# Reading a nanobody interface on an SH3 domain-containing protein

The target is an SH3 domain-containing protein from Rhodobacterales.

Target sequence: MRITAAMVFLMLAGPVQAQRLAVPVDTSCPADSQAACAGAATVTGLNPQGDGFLAIRTGPGTRYKVIGKLYNGDEVTTYRSHGEWQAVRGRGVTGWVHGRWLDNHRP

Starting nanobody, the binder, with both chains numbered sequentially from the first residue shown: EVQLQASGGGLVQAGGSLRLSCAASRSISSISFLGWYRQAPGKQRELVASILSNGRINYPDSVKGRFAISRDNAENTVYLQMNSLKPEDTAVYYCNTNLGSEEEFWGQGTQVTVSS

In silico complex, binder last:
């Protein structure tokens, strides 16, 4: 008589860990602050025939790790910029994107 | 891969005009970003004109109204028309392109010298 051991496939859900930024984004927007106050923008100008995404990175530059992706039409919250790089929050991720792909900036 | 060939630099008197050309090795109609940058000795490279695949054009205030970017898809060429040139415009000018957000290519520079 054979006892067949059922293979129990245990799906382990690990803890969700906050993404660490190499260059922090100040997401606080105190009343009357003009430098750190949040705005909004839209992702535009990506070629749909190319990779089709805008990388969100841990810092303002292509040497920083990618931690998220945005697509044409995505709305983002905008924070401070650093050169051509823009601090944003989009699709639940806070980080840095190249600002050439943002348009329709609003308060 | 995209190869870029910038040309049209030279010596010009202040108040003069110059047109730079950047020939691309593939169709520019499929390119996401086309830009012109310049770098003067001892300064950081700066954007002076750009055009995206959706037609959006940008200029910094330092050249707005004097410089105009355009493209000719049939010739696979991007142009920079520079009018009312000033000695401060003296720099090496580079063209630059992105196929997607992550693939960047640069042309060789062309020297522009504006004498007073």
């Amino acid at each position: 008589m054979r006892i067949t051991a059922a293979m129990v496939f245990l799906m382990l859900a690990g803890p969700v860990q906050a993404q660490r930024l190499a260059v922090p984004v100040d997401t606080s927007c105190p009343a009357d602050s003009q430098a750190a106050c949040a705005g909004a923008a839209t992702v535009t100008g990506l070629n749909p025939q190319g990779d089709g995404f805008l990388a969100i990175r841990t810092g303002p530059g292509t040497r920083y790790k990618v931690i998220g992706k945005l697509y044409n039409g995505d709305e983002v919250t905008t924070y401070r910029s650093h050169g051509e790089w823009q601090a944003v929050r989009g699709r639940g991720v806070t980080g840095w994107v190249h600002g050439r792909w943002l348009d329709n900036h609003r308060p | 891969e995209v190869q870029l060939q910038a040309s049209g630099g030279g010596l010009v008197q202040a108040g003069g005009s110059l047109r730079l050309s950047c020939a691309a090795s593939r169709s520019i109609s499929s390119i996401s970003f086309l830009g012109w940058y310049r770098q003067a000795p001892g300064k950081q490279r700066e954007l002076v004109a750009s055009i995206l695949s959706n037609g959006r054009i940008n200029y910094p205030d330092s050249v707005k109204g004097r410089f105009a970017i355009s493209r000719d898809n049939a010739e696979n060429t991007v142009y920079l028309q520079m009018n009312s040139l000033k000695p401060e415009d003296t720099a090496v000018y580079y063209c630059n392109t992105n196929l997607g957000s992550e693939e960047e290519f640069w042309g060789q520079g062309t020297q522009v010298t504006v004498s007073s």

Every structure and every verdict here is computed, not measured: each variant is judged on its modelled complex and on how favorably the predicted interface rates.

## R56F

Gain, loss or no change from R56F, which swaps arginine for phenylalanine in the binder's second binding loop (CDR2)? The comparison is with the incumbent, meaning the best design so far, here the starting nanobody.

Prediction: Loss. The variant ranks worse, and the incumbent stays.

In the incumbent, the binder's Arg56 forms a salt bridge with the target's Asp103, and its side chain hydrogen-bonds to the backbone of the target's Arg100 and Leu102. With Phe56, the model no longer places the complex confidently, so there are no new contacts to trust. A likely reason is charge: phenylalanine is large enough to fill space but has nothing to offer an acidic partner.

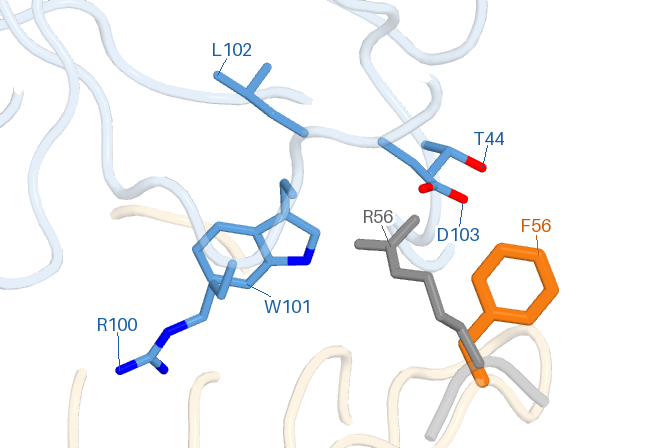
Close-up of R56F, with the old side chain in gray, the new one in orange and target residues including Arg100, Leu102 and Asp103 in blue. Only one of the repeated predictions is pictured each time, with dashes for its possible hydrogen bonds; the text follows the consensus of the predictions, so the two can differ.

## R56Y

Sort R56Y into one of three bins: stronger binder, weaker binder, or no change. The change is at the same CDR2 position, now to an aromatic residue that carries a hydroxyl group.

Prediction: Weaker binder. The incumbent, still the starting design, is kept.

The same set of contacts is at stake: the salt bridge to the target's Asp103 and the hydrogen bonds to the backbone of Arg100 and Leu102. Again the model gives no dependable placement. Tyrosine is polar at its tip but uncharged, so the result suggests that some polarity does not make up for a missing positive charge.

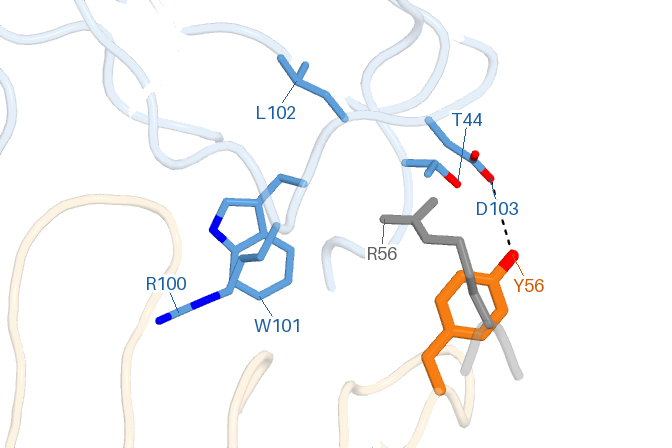
Close-up of R56Y, drawn with target residues including Arg100, Leu102 and Asp103.

## F33E

What's the likely effect of F33E, which puts a negatively charged glutamate in the first binding loop (CDR1) of the binder?

Prediction: Likely a loss in binding. The variant ranks below the incumbent, which remains the starting design.

The binder's Phe33 rests against the target's Arg100 and Trp101. On paper, an acid beside Arg100 might look attractive, yet the model finds no arrangement for Glu33 that it trusts. The probable cost is the aromatic surface: glutamate gives Trp101 a charged group where it had a nonpolar ring.

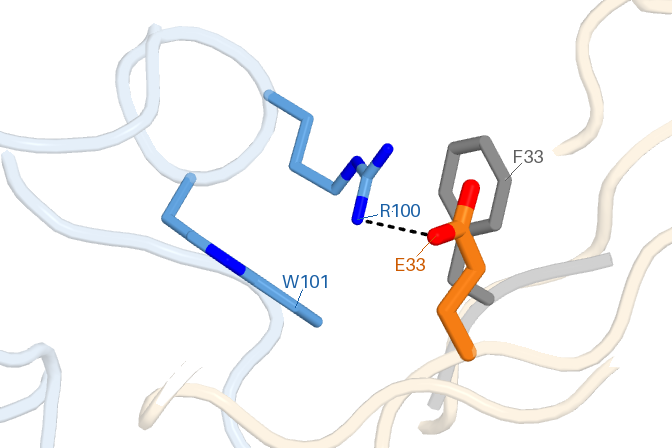
Close-up of F33E, drawn with the target's Arg100 and Trp101.

## F33W

Is the F33W variant an improvement over the running best for binding the target? This change replaces one aromatic residue in CDR1 with a larger one.

Prediction: No, it's on par. The variant ranks about level with the incumbent, so the starting design carries on.

Trp33 keeps the contacts Phe33 had, lying against the target's Arg100 and Trp101. Two hydrogen bonds also appear elsewhere, from the backbone of the binder's Ser29 to the target's Asn47 and from the side chain of Ser101 to the backbone of Ala55. They bring no clear predicted benefit. The simplest inference is that this spot accepts either aromatic ring, and that extra size adds little.

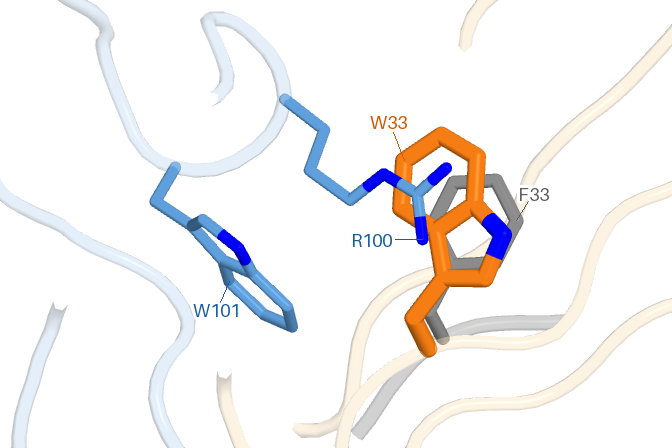
Close-up of F33W, drawn with the target's Arg100 and Trp101.

## L52P

Does L52P weaken binding? The change puts a proline into CDR2 in place of leucine.

Prediction: Yes, it does. The variant ranks worse, and the incumbent is unchanged.

The binder's Leu52 makes nonpolar contact with the target's Trp101. Pro52 leaves the model without a confident complex. Proline is also nonpolar, but it is smaller and far more rigid, so it may both cover less of the tryptophan and restrict the loop. The contacts alone cannot separate those two effects.

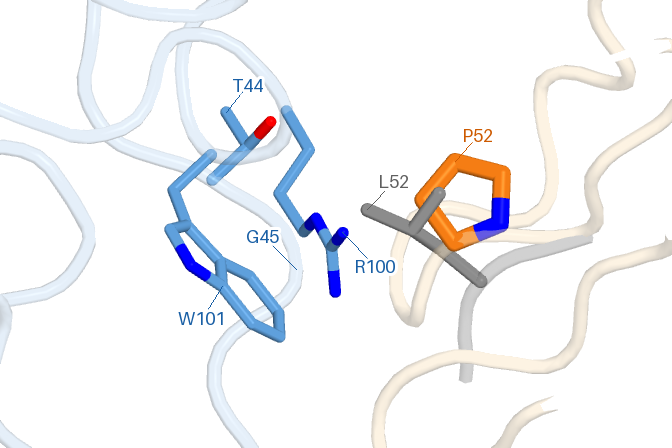
Close-up of L52P, with the variant laid onto the earlier design's pose and target residues including Gly45 and Trp101 drawn.

## F33D

Should F33D be avoided? This change returns to the aromatic position in CDR1 and tries aspartate, a shorter acid than glutamate.

Prediction: Yes, binding drops. The starting design is still the incumbent.

What is given up is once more the contact between the binder's Phe33 and the target's Arg100 and Trp101, and once more the model settles on no reliable pose. Both acids fare worse here while tryptophan holds level, which fits the idea that this position needs an aromatic side chain more than a charge to pair with Arg100.

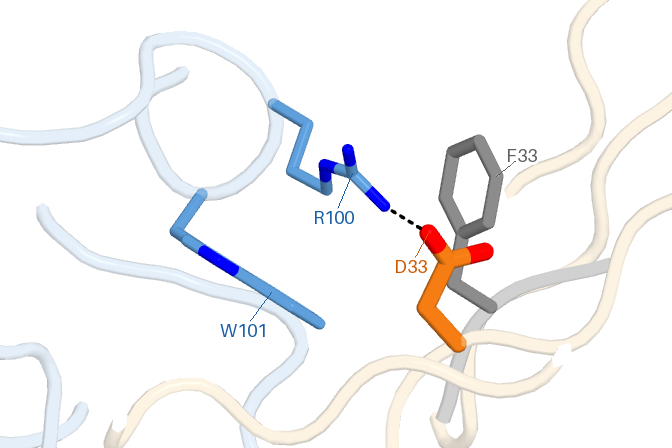
Close-up of F33D, drawn with the target's Arg100 and Trp101.

## S32A

Gain, loss or no change from S32A, a change in CDR1 that removes only a hydroxyl group?

Prediction: No change. The variant ranks about the same as the incumbent, which is not replaced.

The binder's Ser32 uses its side chain to hydrogen-bond to the backbone of the target's Asn47, and it also touches Trp101. Ala32 loses the hydrogen bond but keeps the contact with Trp101. Since the ranking hardly moves, that hydrogen bond seems to contribute little to the predicted binding.

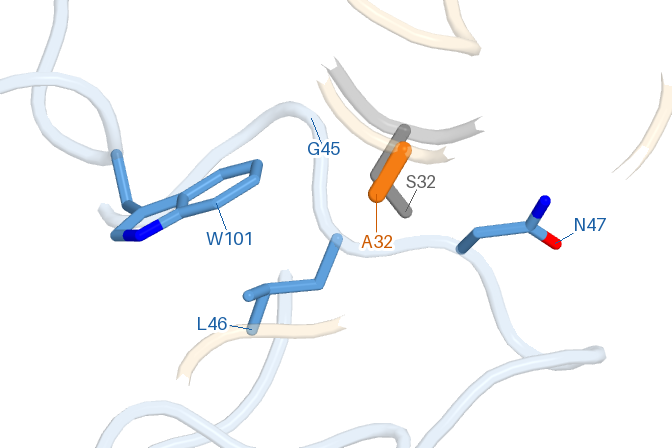
Close-up of S32A, drawn with the target's Gly45, Leu46, Asn47 and Trp101.

## R56E

Sort R56E into one of three bins: stronger binder, weaker binder, or no change. The change reverses the charge at the CDR2 arginine.

Prediction: Weaker binder. The starting design stays in place as the incumbent.

Arg56 of the binder pairs with the target's Asp103, so Glu56 would set two negative charges near each other. The model offers no confident pose for it. Phenylalanine, tyrosine and glutamate all fall short at this position, and what they share is the absence of a positive charge.

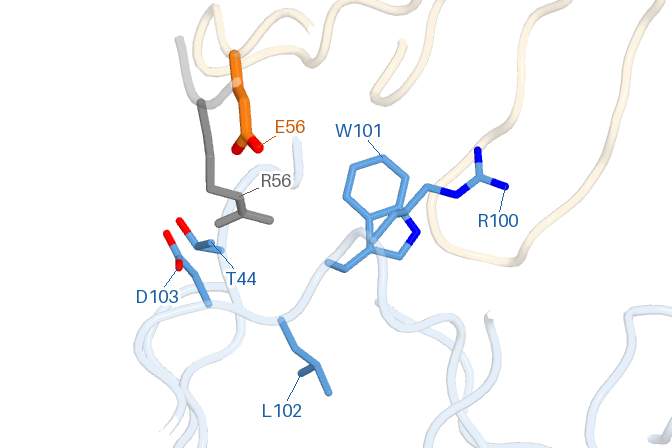
Close-up of R56E, drawn with target residues including Arg100, Leu102 and Asp103.

## G100R

What's the likely effect of G100R, which replaces the smallest residue with a long, positively charged one in the binder's third binding loop (CDR3)?

Prediction: Likely a loss in binding. The variant ranks worse, and the incumbent holds.

Gly100 of the binder has only marginal contact with the target's Asp51 and Trp101. A positive charge near Asp51 sounds helpful, but the model does not place Arg100 of the binder with confidence. Bulk is one plausible cause, since any side chain is a large addition to a glycine. The contacts do not settle the matter.

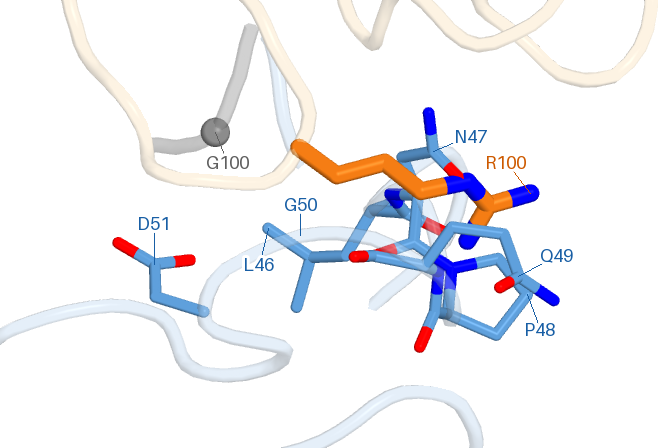
Close-up of G100R, with the variant laid onto the earlier design's pose and target residues including Asn47, Gln49 and Asp51 drawn.

## S32Y

Is the S32Y variant an improvement over the running best for binding the target? The change puts a large aromatic residue at the CDR1 serine.

Prediction: No, it's a step backward. The incumbent is still the starting design.

Ser32 of the binder sits by the target's Asn47 and Trp101. An aromatic residue might be expected to suit a tryptophan, but the model finds no trustworthy pose with Tyr32. Alanine, which is small, is tolerated here, so size is the likelier problem.

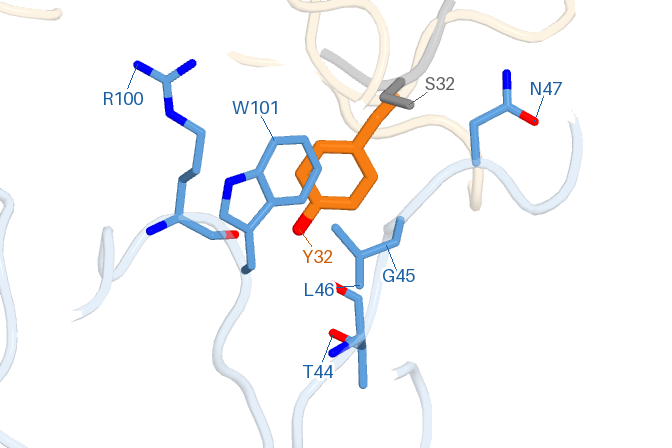
Close-up of S32Y, with the variant laid onto the earlier design's pose and target residues including Asn47 and Trp101 drawn.

## S32G

Does S32G weaken binding? This change strips the same CDR1 position down to no side chain at all.

Prediction: No, it strengthens it. The variant ranks better than the starting design and becomes the new incumbent.

Gly32 keeps only slight contact with the target's Gly45, Asn47 and Trp101. Around it, the backbones of the binder's Ser29 and Ile31 now hydrogen-bond to Asn47, and the backbone of Ser101 does so to Arg57. In exchange, the binder's Asn98 loses its hydrogen bond to Arg100, and the side chain of Ser101 loses one to the backbone of Phe53. Less bulk may let CDR1 settle closer to Asn47, though the contacts do not prove it.

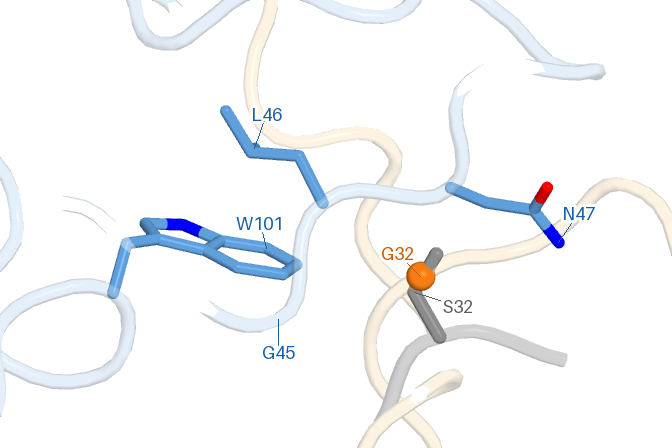
Close-up of S32G, drawn with the target's Gly45, Leu46, Asn47 and Trp101.

## L99N

Should L99N be avoided? The change swaps a greasy CDR3 residue for a polar one, in the design that already carries S32G.

Prediction: No, it boosts binding, and by a large margin. The variant is the new incumbent.

Leu99 of the binder only grazes the target's Asp51, whereas Asn99 makes fuller contact with it. A backbone-to-backbone hydrogen bond also appears between the binder's Ser30 and the target's Gly50. A polar side chain is a more natural neighbor for an acid than leucine is, which may explain part of the gain. The contact changes look modest beside its size.

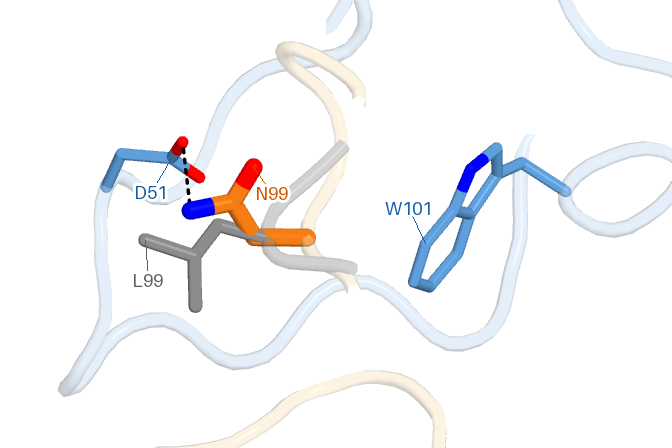
Close-up of L99N, drawn with the target's Asp51 and Trp101.

## E102N

Gain, loss or no change from E102N, which removes a negative charge from CDR3 while keeping a polar side chain?

Prediction: Loss, and a large one. The incumbent, with S32G and L99N, is retained.

In that design, the binder's Glu102 forms a salt bridge with the target's Arg100, hydrogen-bonds to Trp101 and lies against Thr62, Trp85 and His98. Asn102 loses all of this and has only faint contact with Asp51. New contacts between the binder's Tyr37 and the target's Glu84 do not compensate. The lost negative charge is the likeliest cause.

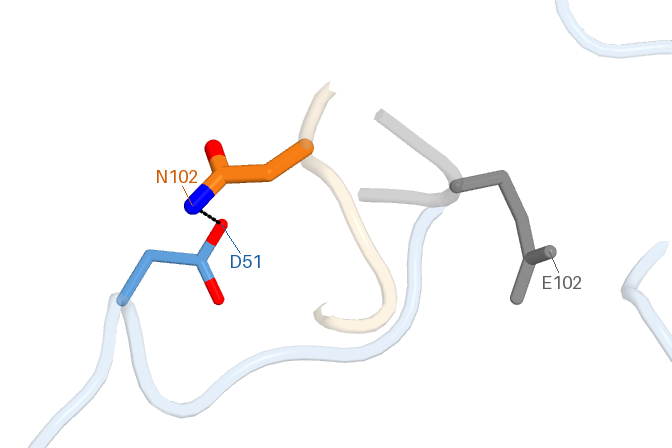
Close-up of E102N, with the old binder laid onto the new pose and the target's Asp51 drawn.

## S101Q

Sort S101Q into one of three bins: stronger binder, weaker binder, or no change. The change lengthens a polar side chain in CDR3.

Prediction: Stronger binder. The variant ranks better and takes over as the incumbent.

Ser101 of the binder already hydrogen-bonds to the target's Asp51, touches Phe53 and uses its backbone to hydrogen-bond to Arg57. Gln101 keeps all three and adds broader contact with Asp51. Hydrogen bonds from the binder's Ser30 to Gly50 and from Tyr37 to Arg100 disappear, yet the ranking still rises. Greater length without loss of polarity is a reasonable explanation.

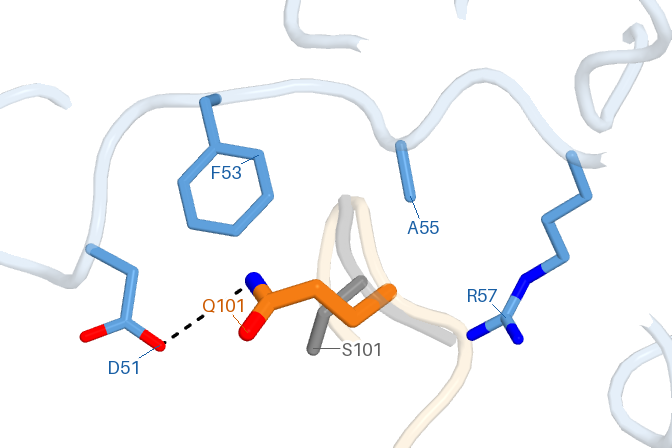
Close-up of S101Q, drawn with the target's Asp51, Phe53, Ala55 and Arg57.

## E102D

What's the likely effect of E102D, which keeps the negative charge in CDR3 but shortens the side chain?

Prediction: Likely no real change. The variant ranks about level, so the incumbent, with S32G, L99N and S101Q, stays.

Glu102 of the binder pairs with the target's Arg100. Asp102 pairs with Arg57 instead, while still touching Thr62 and Trp85. Swapping one arginine partner for another appears to cost little. Set beside the large loss with asparagine, this suggests that charge matters more here than exact length.

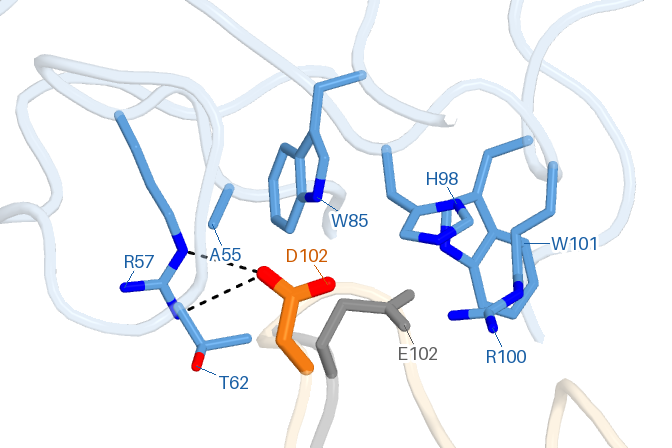
Close-up of E102D, drawn with target residues including Arg57, Thr62, Trp85 and Arg100.

## N99Y

Is the N99Y variant an improvement over the running best for binding the target? The change puts a bulky aromatic residue at the CDR3 asparagine.

Prediction: No, it's a step backward. The incumbent is kept.

Asn99 of the binder now has only light contact with the target's Asp51 and Trp101, and Tyr99 has little more than a brush with Gly50. The whole pose shifts, however. Backbone hydrogen bonds from the binder's Ser29 and Ile31 to Asn47, and from Gly100 to Ala55, are lost. Tyrosine's bulk may be what pushes the loop out of place.

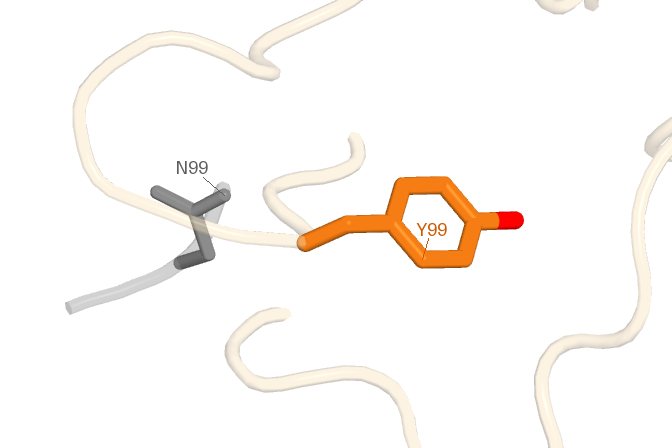
Close-up of N99Y, with the old binder laid onto the new pose and no target residue close enough to be drawn.

## The final design

The best design overall carries S32G + L99N + S101Q, and it ranks far better than the starting nanobody, with a confidently predicted interface.

Final nanobody sequence: EVQLQASGGGLVQAGGSLRLSCAASRSISSIGFLGWYRQAPGKQRELVASILSNGRINYPDSVKGRFAISRDNAENTVYLQMNSLKPEDTAVYYCNTNNGQEEEFWGQGTQVTVSS

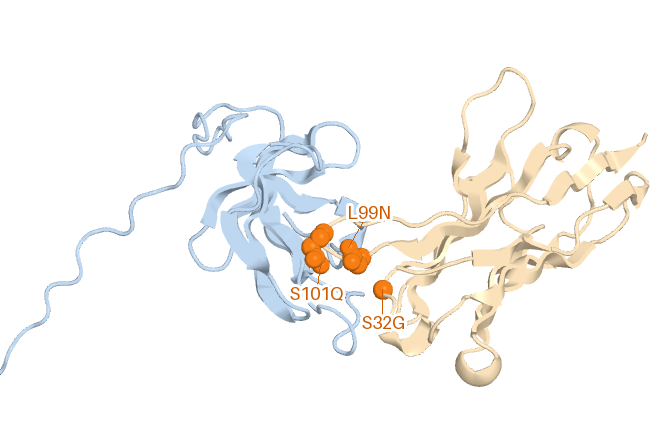
The whole final complex, with the target in pale blue, the binder in pale orange and the side chains that differ from the start shown as orange spheres.

## What this target wants from a binder

The predictions favor a binder that matches charge at two places. Position 56 in CDR2 wants a positive side chain facing the target's Asp103; every uncharged or negative replacement tried there ranks worse. Position 102 in CDR3 wants a negative one, which can pair with the target's Arg100 or Arg57. Aspartate serves about as well as glutamate, while neutral asparagine does not.

Between them lies the target's Trp101. The predictions favor an aromatic residue at position 33, phenylalanine or tryptophan, and disfavor acids there. Leucine at position 52 also suits this surface, and proline does not, though only that one replacement was tried.

Small is better at position 32, where glycine leads, alanine matches serine and tyrosine falls behind. Near the target's Asp51, the predictions favor asparagine at position 99 over both leucine and tyrosine, and glutamine over serine at position 101. Gly100 is best left alone on present evidence, which is a single arginine variant.

What to avoid, then, is bulk in the tight spots and any loss or reversal of charge at the two salt bridges. One possible weakness remains untested: the binder's Glu103 lies near the target's Asp51, and both are negative.